The target was a DUF86 domain-containing protein: MPRDARAYLADAIEACDAIVAAVEELDFQTYQGTRLVRSSVEREFILIGEALLVLSRVSEDIFASITQSRRIVDFRNQLTHQYPTVDDAIVWAIIEHDVPVLRTLTAP

The starting nanobody, numbered sequentially along its chain: EVQLVESGGGLVQAGGSLRLSCAASGSISSIYLMGWYRQAPGKQRVVVASIFDSGGTRYSNSVKGRFTISRDNAKNTVYLQMNSLKPEDTAVYYCWLISDDLKRYWGQGTQVTVSS

Predicted starting complex, target first:
Amino acid sequence: MPRDARAYLADAIEACDAIVAAVEELDFQTYQGTRLVRSSVEREFILIGEALLVLSRVSEDIFASITQSRRIVDFRNQLTHQYPTVDDAIVWAIIEHDVPVLRTLTAP
Amino acid sequence: EVQLVESGGGLVQAGGSLRLSCAASGSISSIYLMGWYRQAPGKQRVVVASIFDSGGTRYSNSVKGRFTISRDNAKNTVYLQMNSLKPEDTAVYYCWLISDDLKRYWGQGTQVTVSS
Repeated sequence: MPRDARAYLADAIEACDAIVAAVEELDFQTYQGTRLVRSSVEREFILIGEALLVLSRVSEDIFASITQSRRIVDFRNQLTHQYPTVDDAIVWAIIEHDVPVLRTLTAP
Repeated sequence: EVQLVESGGGLVQAGGSLRLSCAASGSISSIYLMGWYRQAPGKQRVVVASIFDSGGTRYSNSVKGRFTISRDNAKNTVYLQMNSLKPEDTAVYYCWLISDDLKRYWGQGTQVTVSS
């Protein structure tokens, strides 16, 4: 695996860990009411999507092997065009479903 | 355009059961998540249950153990089996989905009324 591919995977996993920590012990309603947490999570998702986007350029085979990578890149695109506002229900679904899967990625 | 059509609501005695269905039709990409939320009169909408394309499910604590969500991917249909119904379950139940391209859609709702 090229060094750049491993670095981008590590960046994505680190950002997933940050999201998990930021929402630990929160429910969706508390998440919606806590602006600083929402802003932090959205920024971490932008970092994840950017890392995966660069990964797609350095190793398309590794990018394609990551379930949900296309969805997360699409999500990053939505977050960077935040007018109108981000749909928190979509963010929360991705936190609950995709983040745990993406977080388990490891380089052999 | 995407349309969601709910069915199966109605009036039932406490302790009874209902099964809700919701079919998605129209120009829709792959469906990431389907689910149900409900809104009782004068209260905020709350998520009841959801099911992901992976088969993973989520339930609110108030319905866990009594409600079961399932989906038929070939028919783009989600079901909610509601057992041991309580008056507190009285609400309009809305089907909703998130497509793979991260757009959210919801239906017009179906009334569920649980009498004591």

All structures and outcomes here were computed, so every effect on binding is a prediction rather than a measurement.

## Design 1: positions 56, 58, 98 and 104

The binder's replacements were Gly56 to Ser, Arg58 to Lys, Ile98 to Leu and Arg104 to Glu. Gly56 had no stable contact, Arg58 hydrogen-bonded to the backbone of target Glu96, and Ile98 rested on target Ile90. Arg104 formed a salt bridge with target Asp87 and lay against Ala89.

The design ranked better and became the current lead. Ser56 grazed target His97, Lys58 leaned on target Glu96, and Leu98 kept the hydrophobic contact. Glu104 lay against target Ile90 and Asp87, despite sharing the latter's negative charge. These contacts did not readily explain the gain.

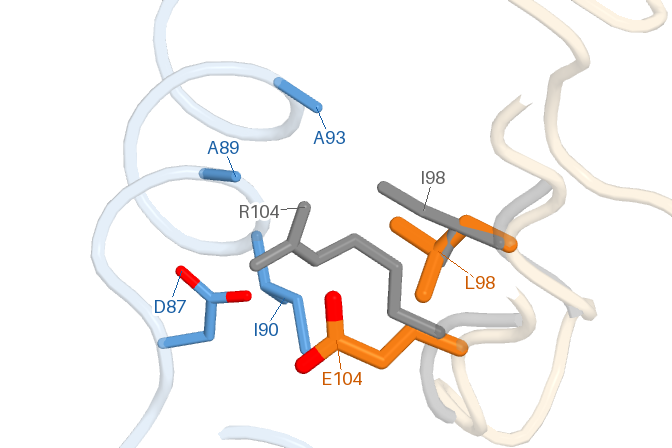
Arg104 to Glu and Ile98 to Leu near target Asp87, Ala89 and Ile90, with old side chains gray, new ones orange and target residues blue. These views use one predicted model apiece and draw its polar contacts as dashes; the text follows the consensus of the predictions, so the two can differ.

## Design 2: positions 56, 98, 102 and 104

Ser56 went to Arg, Leu98 to Asn, Leu102 to Arg and Glu104 to Asp. Leu102, in the CDR3 loop, had nestled among target Arg71, Phe75, Gln78, Ile90 and Ile94; the others sat as just described.

Predicted binding was far weaker, and no reliable pose emerged. Replacing both leucines with polar residues probably cost hydrophobic packing, and Arg102 may also have been repelled by target Arg71.

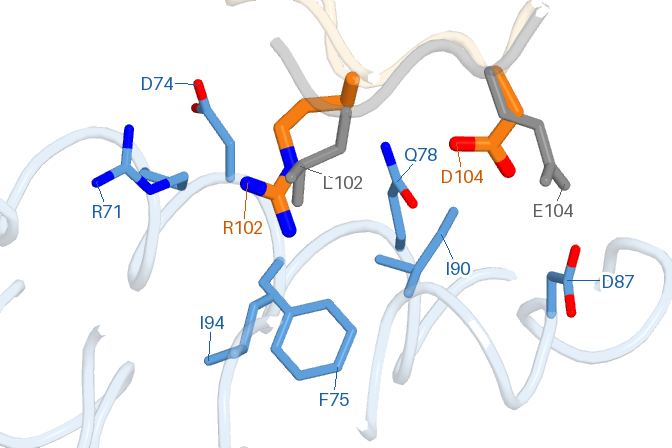
Leu102 to Arg and Glu104 to Asp, overlaid on the earlier pose near target Arg71, Phe75, Asp87 and Ile90.

## Design 3: positions 53 and 102

Asp53, which only brushed target Arg71 and His97, became Tyr. Leu102, in its largely hydrophobic pocket, became His.

The pair was expected to hurt badly, and the binder could not be placed with confidence. A polar ring may have suited the pocket poorly, though the bulkier Tyr53 could also have contributed.

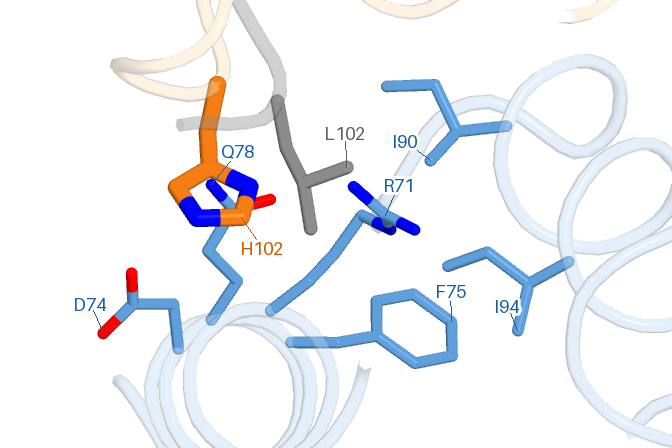
Leu102 to His, overlaid on the earlier pose near target Arg71, Phe75 and Ile94.

## Design 4: positions 54 and 101

Ser54 changed to Asp and Asp101 to Thr. Ser54, in CDR2, had hydrogen-bonded to target His97, while Asp101 lightly touched target Gln78.

The modelled interface improved, making this the current lead. Asp54 kept the bond and also packed against the histidine, and Thr101 bonded through its backbone to target Gln78. Binder Lys58 gained a bond to the backbone of target Glu96, and binder Trp96 settled on target Ala93. A carboxylate is a good partner for a histidine N-H, which may have helped, but neither replacement was tested alone.

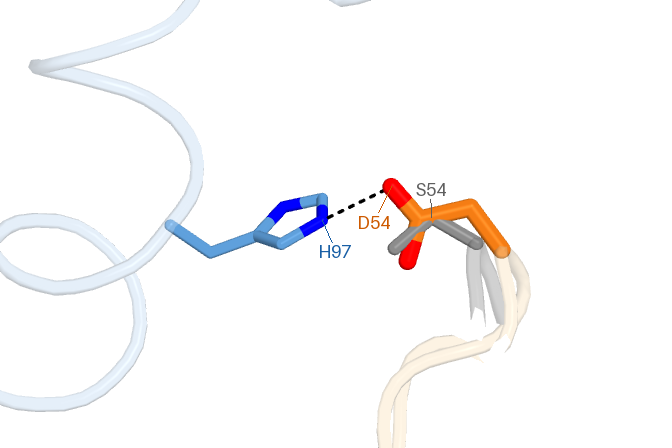
Ser54 to Asp beside target His97.

## Design 5: positions 52, 58, 100 and 104

This design changed Phe52 to Tyr, Lys58 to Asp, Asp100 to Ser and Glu104 to Tyr. On the target, Phe52 had packed against His97, Lys58 met Glu96, Asp100 formed a salt bridge with Arg71, and Glu104 adjoined Asp87.

It ranked far worse, with no dependable pose. Charge was a plausible cause: Ser100 could not form the salt bridge, and Asp58 would have faced the acidic target Glu96.

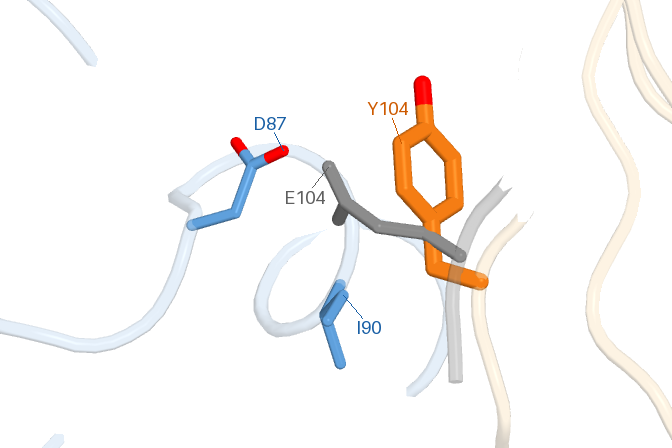
Glu104 to Tyr, overlaid on the earlier pose near target Asp87 and Ile90.

## Design 6: positions 33 and 99

Leu33, which just reached target Ala93, became Ala. Ser99, without a lasting target contact, became Thr.

This version was predicted to bind more tightly and took over as the current lead. Neither new residue touched the target steadily, but other binder residues shifted. Tyr32 gained a hydrogen bond to target His97, the Arg45 backbone bonded to target Gln32, and Trp106 met target Ala89. Lys58 lost its backbone bond, and Trp96 and Leu102 lost their packing on target Ile90. The benefit was probably indirect, through how the loops sat.

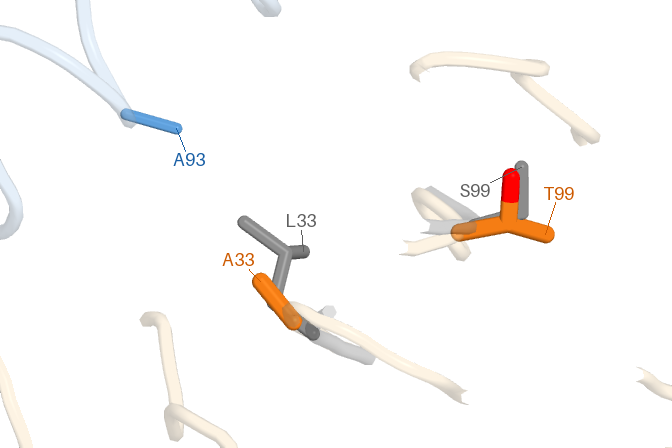
Leu33 to Ala and Ser99 to Thr, with target Ala93.

## Design 7: positions 32 and 52

Tyr32 went to Glu and Phe52 to Ile. Tyr32, in CDR1, had packed against target Arg71, His97 and Asp98, hydrogen-bonding to the last two and to the backbone of Ala93. Phe52 had covered target Ala93 and His97.

Binding was predicted to weaken sharply, and the pose was uncertain. Both aromatic rings around target His97 were gone, and Glu32 may have been repelled by target Asp98.

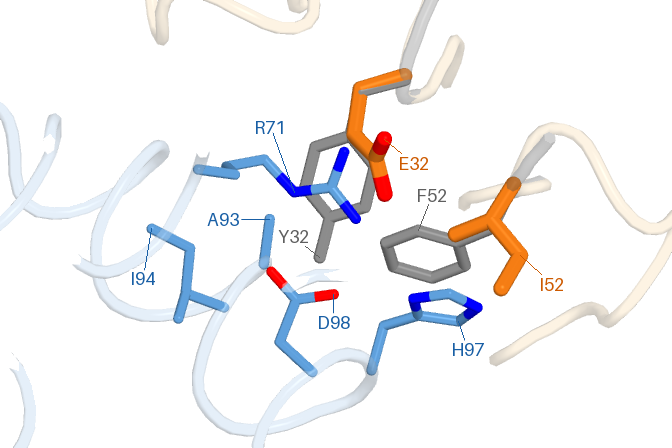
Tyr32 to Glu and Phe52 to Ile, overlaid on the earlier pose near target Ala93, His97 and Asp98.

## Design 8: positions 52, 53, 56 and 101

The replacements were Phe52 to Leu, Asp53 to Trp, Ser56 to Gln and Thr101 to Val. Apart from Phe52, these had made only glancing contacts: Asp53 with target Arg71 and His97, Ser56 with His97, and Thr101 with Gln78.

The design ranked far below the current lead and found no convincing pose. Losing the flat ring at 52 while adding bulk next door may have disrupted the fit of CDR2.

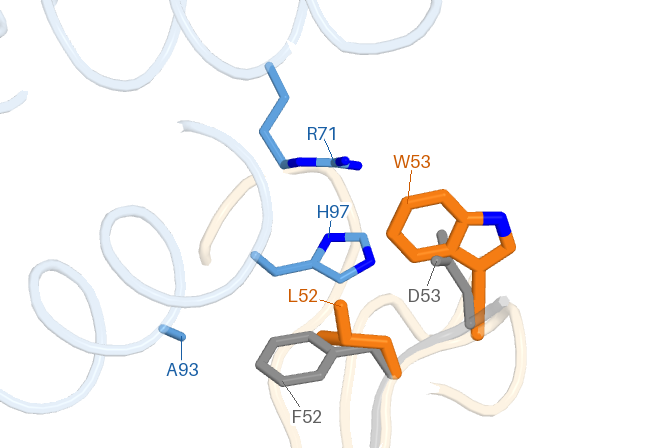
Phe52 to Leu and Asp53 to Trp, overlaid on the earlier pose near target Arg71, Ala93 and His97.

## Design 9: positions 32, 52, 56 and 102

Tyr32 became Glu, while Phe52, Ser56 and Leu102 each became Tyr. The first three had bordered target His97, and Leu102 had sat against target Arg71, Phe75, Gln78 and Ile94.

Much weaker binding was predicted, without a trustworthy pose. Glu32 again removed a well-connected ring, and Tyr102 may have been too large for the pocket.

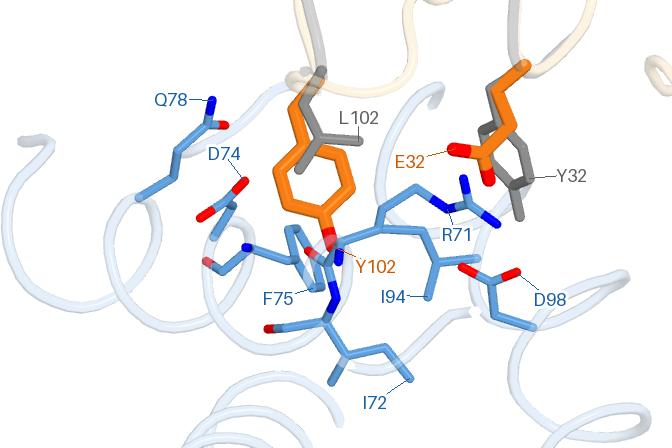
Leu102 to Tyr and Tyr32 to Glu, overlaid on the earlier pose near target Arg71, Phe75 and Asp98.

## Design 10: positions 32, 54, 98 and 100

Tyr32 changed to Phe, Asp54 to Gly, Leu98 to Ala and Asp100 to Ala. On the target, Tyr32 had bonded to Ala93, His97 and Asp98, Asp54 to His97 and Asp100 to Arg71, while Leu98 rested on Ile90.

The modelled interface deteriorated. Phe32 still packed broadly but had no hydroxyl for hydrogen bonding. Gly54 lost contact, and Ala98 and Ala100 scarcely reached their partners. Binder Trp96 and Leu102 regained target Ile90, but this apparently could not offset the losses.

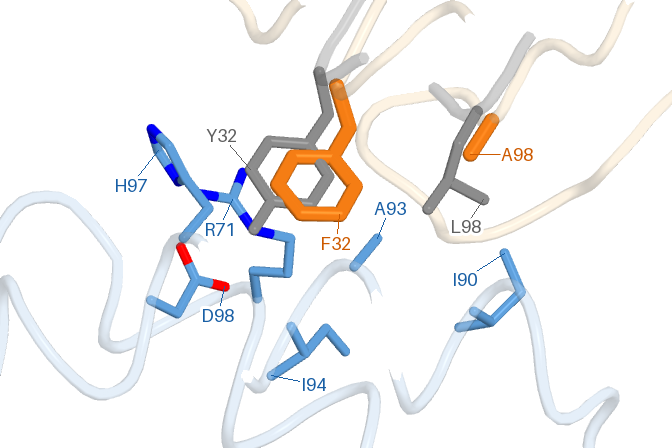
Tyr32 to Phe and Leu98 to Ala near target Ile90, His97 and Asp98.

## Design 11: positions 32 and 52

Tyr32 went to Gln and Phe52 to Asp, replacing the rings that lay against target His97.

The result ranked far worse. The binder adopted a different pose, with Asp52 forming a salt bridge to target Arg57 and Gln32 brushing that same residue. This suggested that the rings had helped hold the original position.

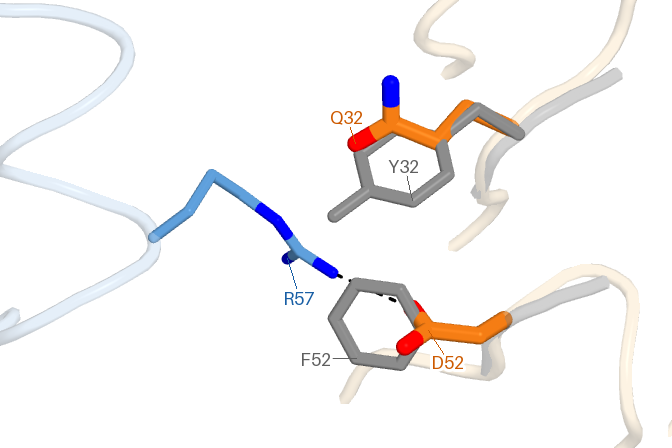
Tyr32 to Gln and Phe52 to Asp near target Arg57, with the old binder overlaid on the new pose.

## Design 12: positions 32 and 98

Tyr32, with its hydrogen bonds around target His97 and Asp98, became Ser. Leu98, on target Ile90, became Phe.

These replacements were predicted to weaken binding greatly, leaving the pose unresolved. Serine kept a hydroxyl but was probably too short to reach the same partners, and Phe98 may have crowded its site.

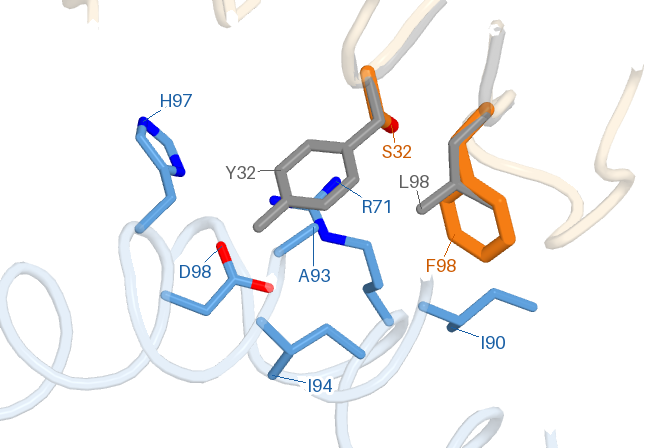
Tyr32 to Ser and Leu98 to Phe, overlaid on the earlier pose near target Ile90, His97 and Asp98.

## Design 13: positions 32 and 104

Tyr32 changed to Phe and Glu104 back to Arg. The tyrosine had bonded to target Ala93, His97 and Asp98, and the glutamate had lain against target Asp87 and Ile90.

The design was predicted to bind more weakly. Arg104 restored the salt bridge to target Asp87, but Phe32 kept only its packing. Binder Arg45 also lost its bond to target Gln32, and binder Trp96 left target Ala89. The missing hydroxyl may have outweighed the better charge pairing, although Arg104 was not shown to be helpful.

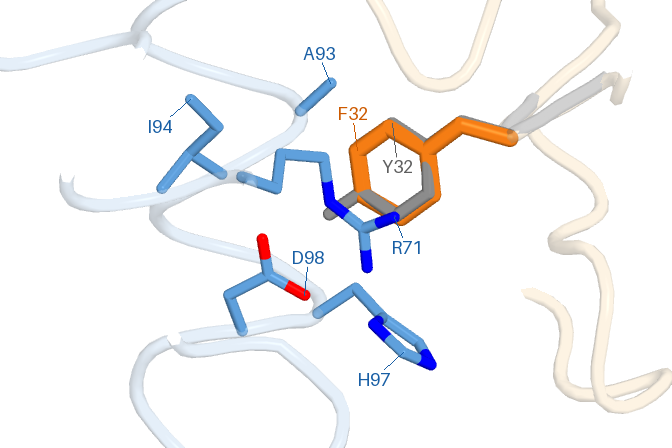
Tyr32 to Phe near target Arg71, Ala93, His97 and Asp98.

## Design 14: positions 52 and 102

Phe52, against target Ala93 and His97, became Tyr. Leu102, in the pocket by target Phe75 and Ile94, became Gly.

The modelled interface deteriorated markedly. Tyr52 kept the ring's contacts and added a hydrogen bond to target Glu96, whereas Gly102 merely skimmed target Gln78 and Ile90. The emptied pocket was the likelier cause.

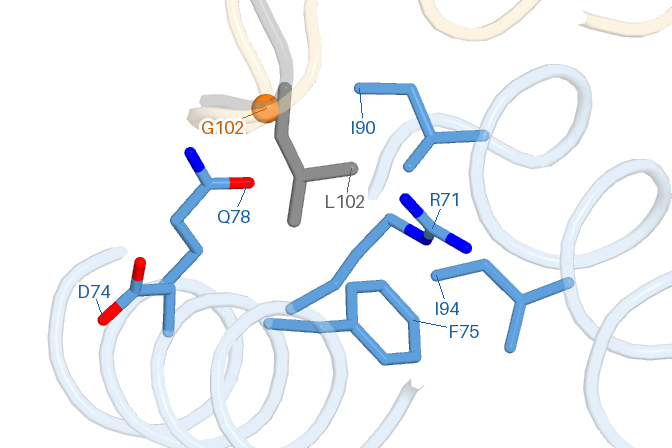
Leu102 to Gly near target Arg71, Phe75, Gln78 and Ile94.

## Design 15: positions 100 and 102

Asp100 went to Thr and Leu102 to Ser. Both had engaged target Arg71, the first by charge and the second by packing.

The combination was expected to hurt. Thr100 hardly touched the arginine, and Ser102 only brushed target Phe75, Gln78 and Ile90. A new bond from binder Ser56 to target His97 seemed too little to repay the lost salt bridge and hydrophobic fit.

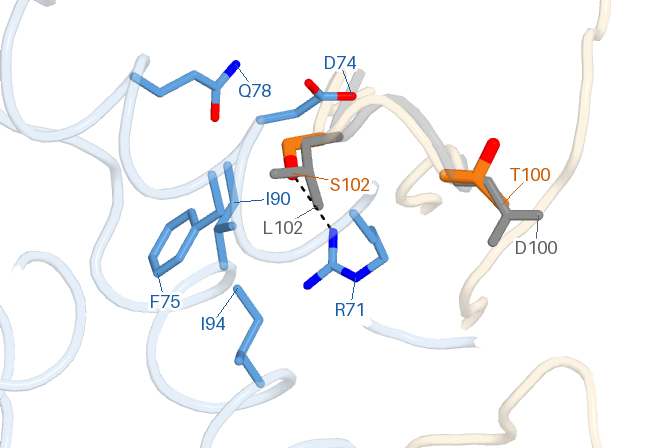
Leu102 to Ser and Asp100 to Thr near target Arg71, Phe75 and Gln78.

## Design 16: positions 32 and 104

Tyr32 became Ile and Glu104 became Val. The former had lain against target Arg71, His97 and Asp98, the latter against target Asp87 and Ile90.

This design ranked much worse and lacked a credible pose. Val104 removed the like-charge pairing, but Ile32 offered neither ring nor hydroxyl, which probably mattered more.

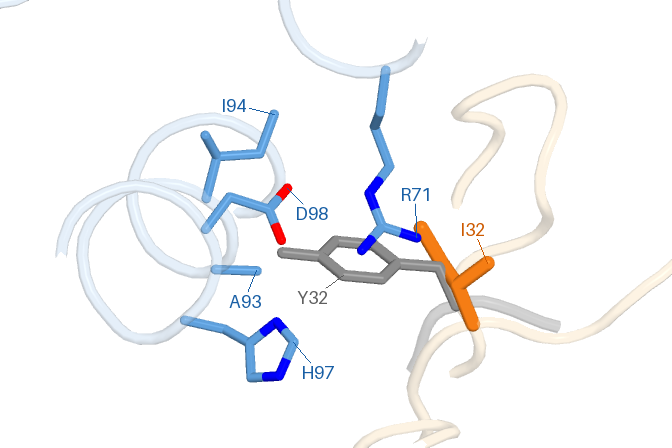
Tyr32 to Ile, overlaid on the earlier pose near target Arg71, His97 and Asp98.

## Design 17: positions 58, 98, 101 and 103

The replacements were Lys58 to Tyr, Leu98 to Ile, Thr101 to Gly and Lys103 to Gly. Lys58 had leaned on target Glu96, Leu98 on Ile90 and Thr101 faintly on Gln78; Lys103 had no stable contact.

Weaker binding was predicted. Tyr58 bonded to the backbone of target Glu96 and reached His97, while the other three positions kept similar contacts. Binder Tyr32 gained target Ile94 but lost its bond to His97, and binder Leu102 slipped off Ile94. The new glycines may have loosened CDR3.

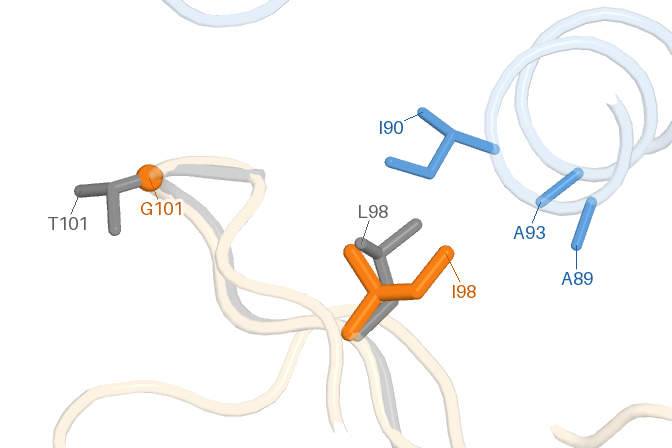
Leu98 to Ile and Thr101 to Gly, with target Ala89, Ile90 and Ala93.

## What the predictions favor

Design 6 was the best overall, ranking far better than the start with a confidently predicted interface. It carried Ala33, Asp54, Ser56, Lys58, Leu98, Thr99, Thr101 and Glu104.

Its sequence: EVQLVESGGGLVQAGGSLRLSCAASGSISSIYAMGWYRQAPGKQRVVVASIFDDGSTKYSNSVKGRFTISRDNAKNTVYLQMNSLKPEDTAVYYCWLLTDTLKEYWGQGTQVTVSS

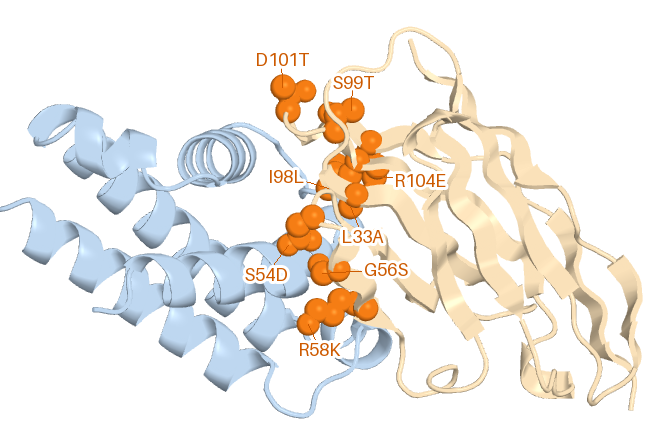
The final complex, with the target pale blue, the binder pale orange and side chains differing from the start as orange spheres.

The predictions favored a binder with tyrosine at 32, offering a ring and a hydroxyl to the target surface around His97 and Asp98, and leucine at 102, filling the pocket by target Phe75 and Ile94. They also favored an aromatic ring at 52, a hydrogen-bonding partner for target His97 at 54, a medium aliphatic side chain at 98 against target Ile90, and aspartate at 100 for target Arg71. Binder Tyr37, Val46 and Val47 supplied framework packing on target Phe28, and binder Trp96 and Trp106 covered target Ala89, though none was varied. The preferred charge at 104 remained unsettled.

Since replacements always came in groups, these preferences were inferences. The patterns to avoid were losing the ring or hydroxyl at 32, putting tiny, polar or bulky residues at 102, adding bulk at 53, and giving up the salt bridge at 100.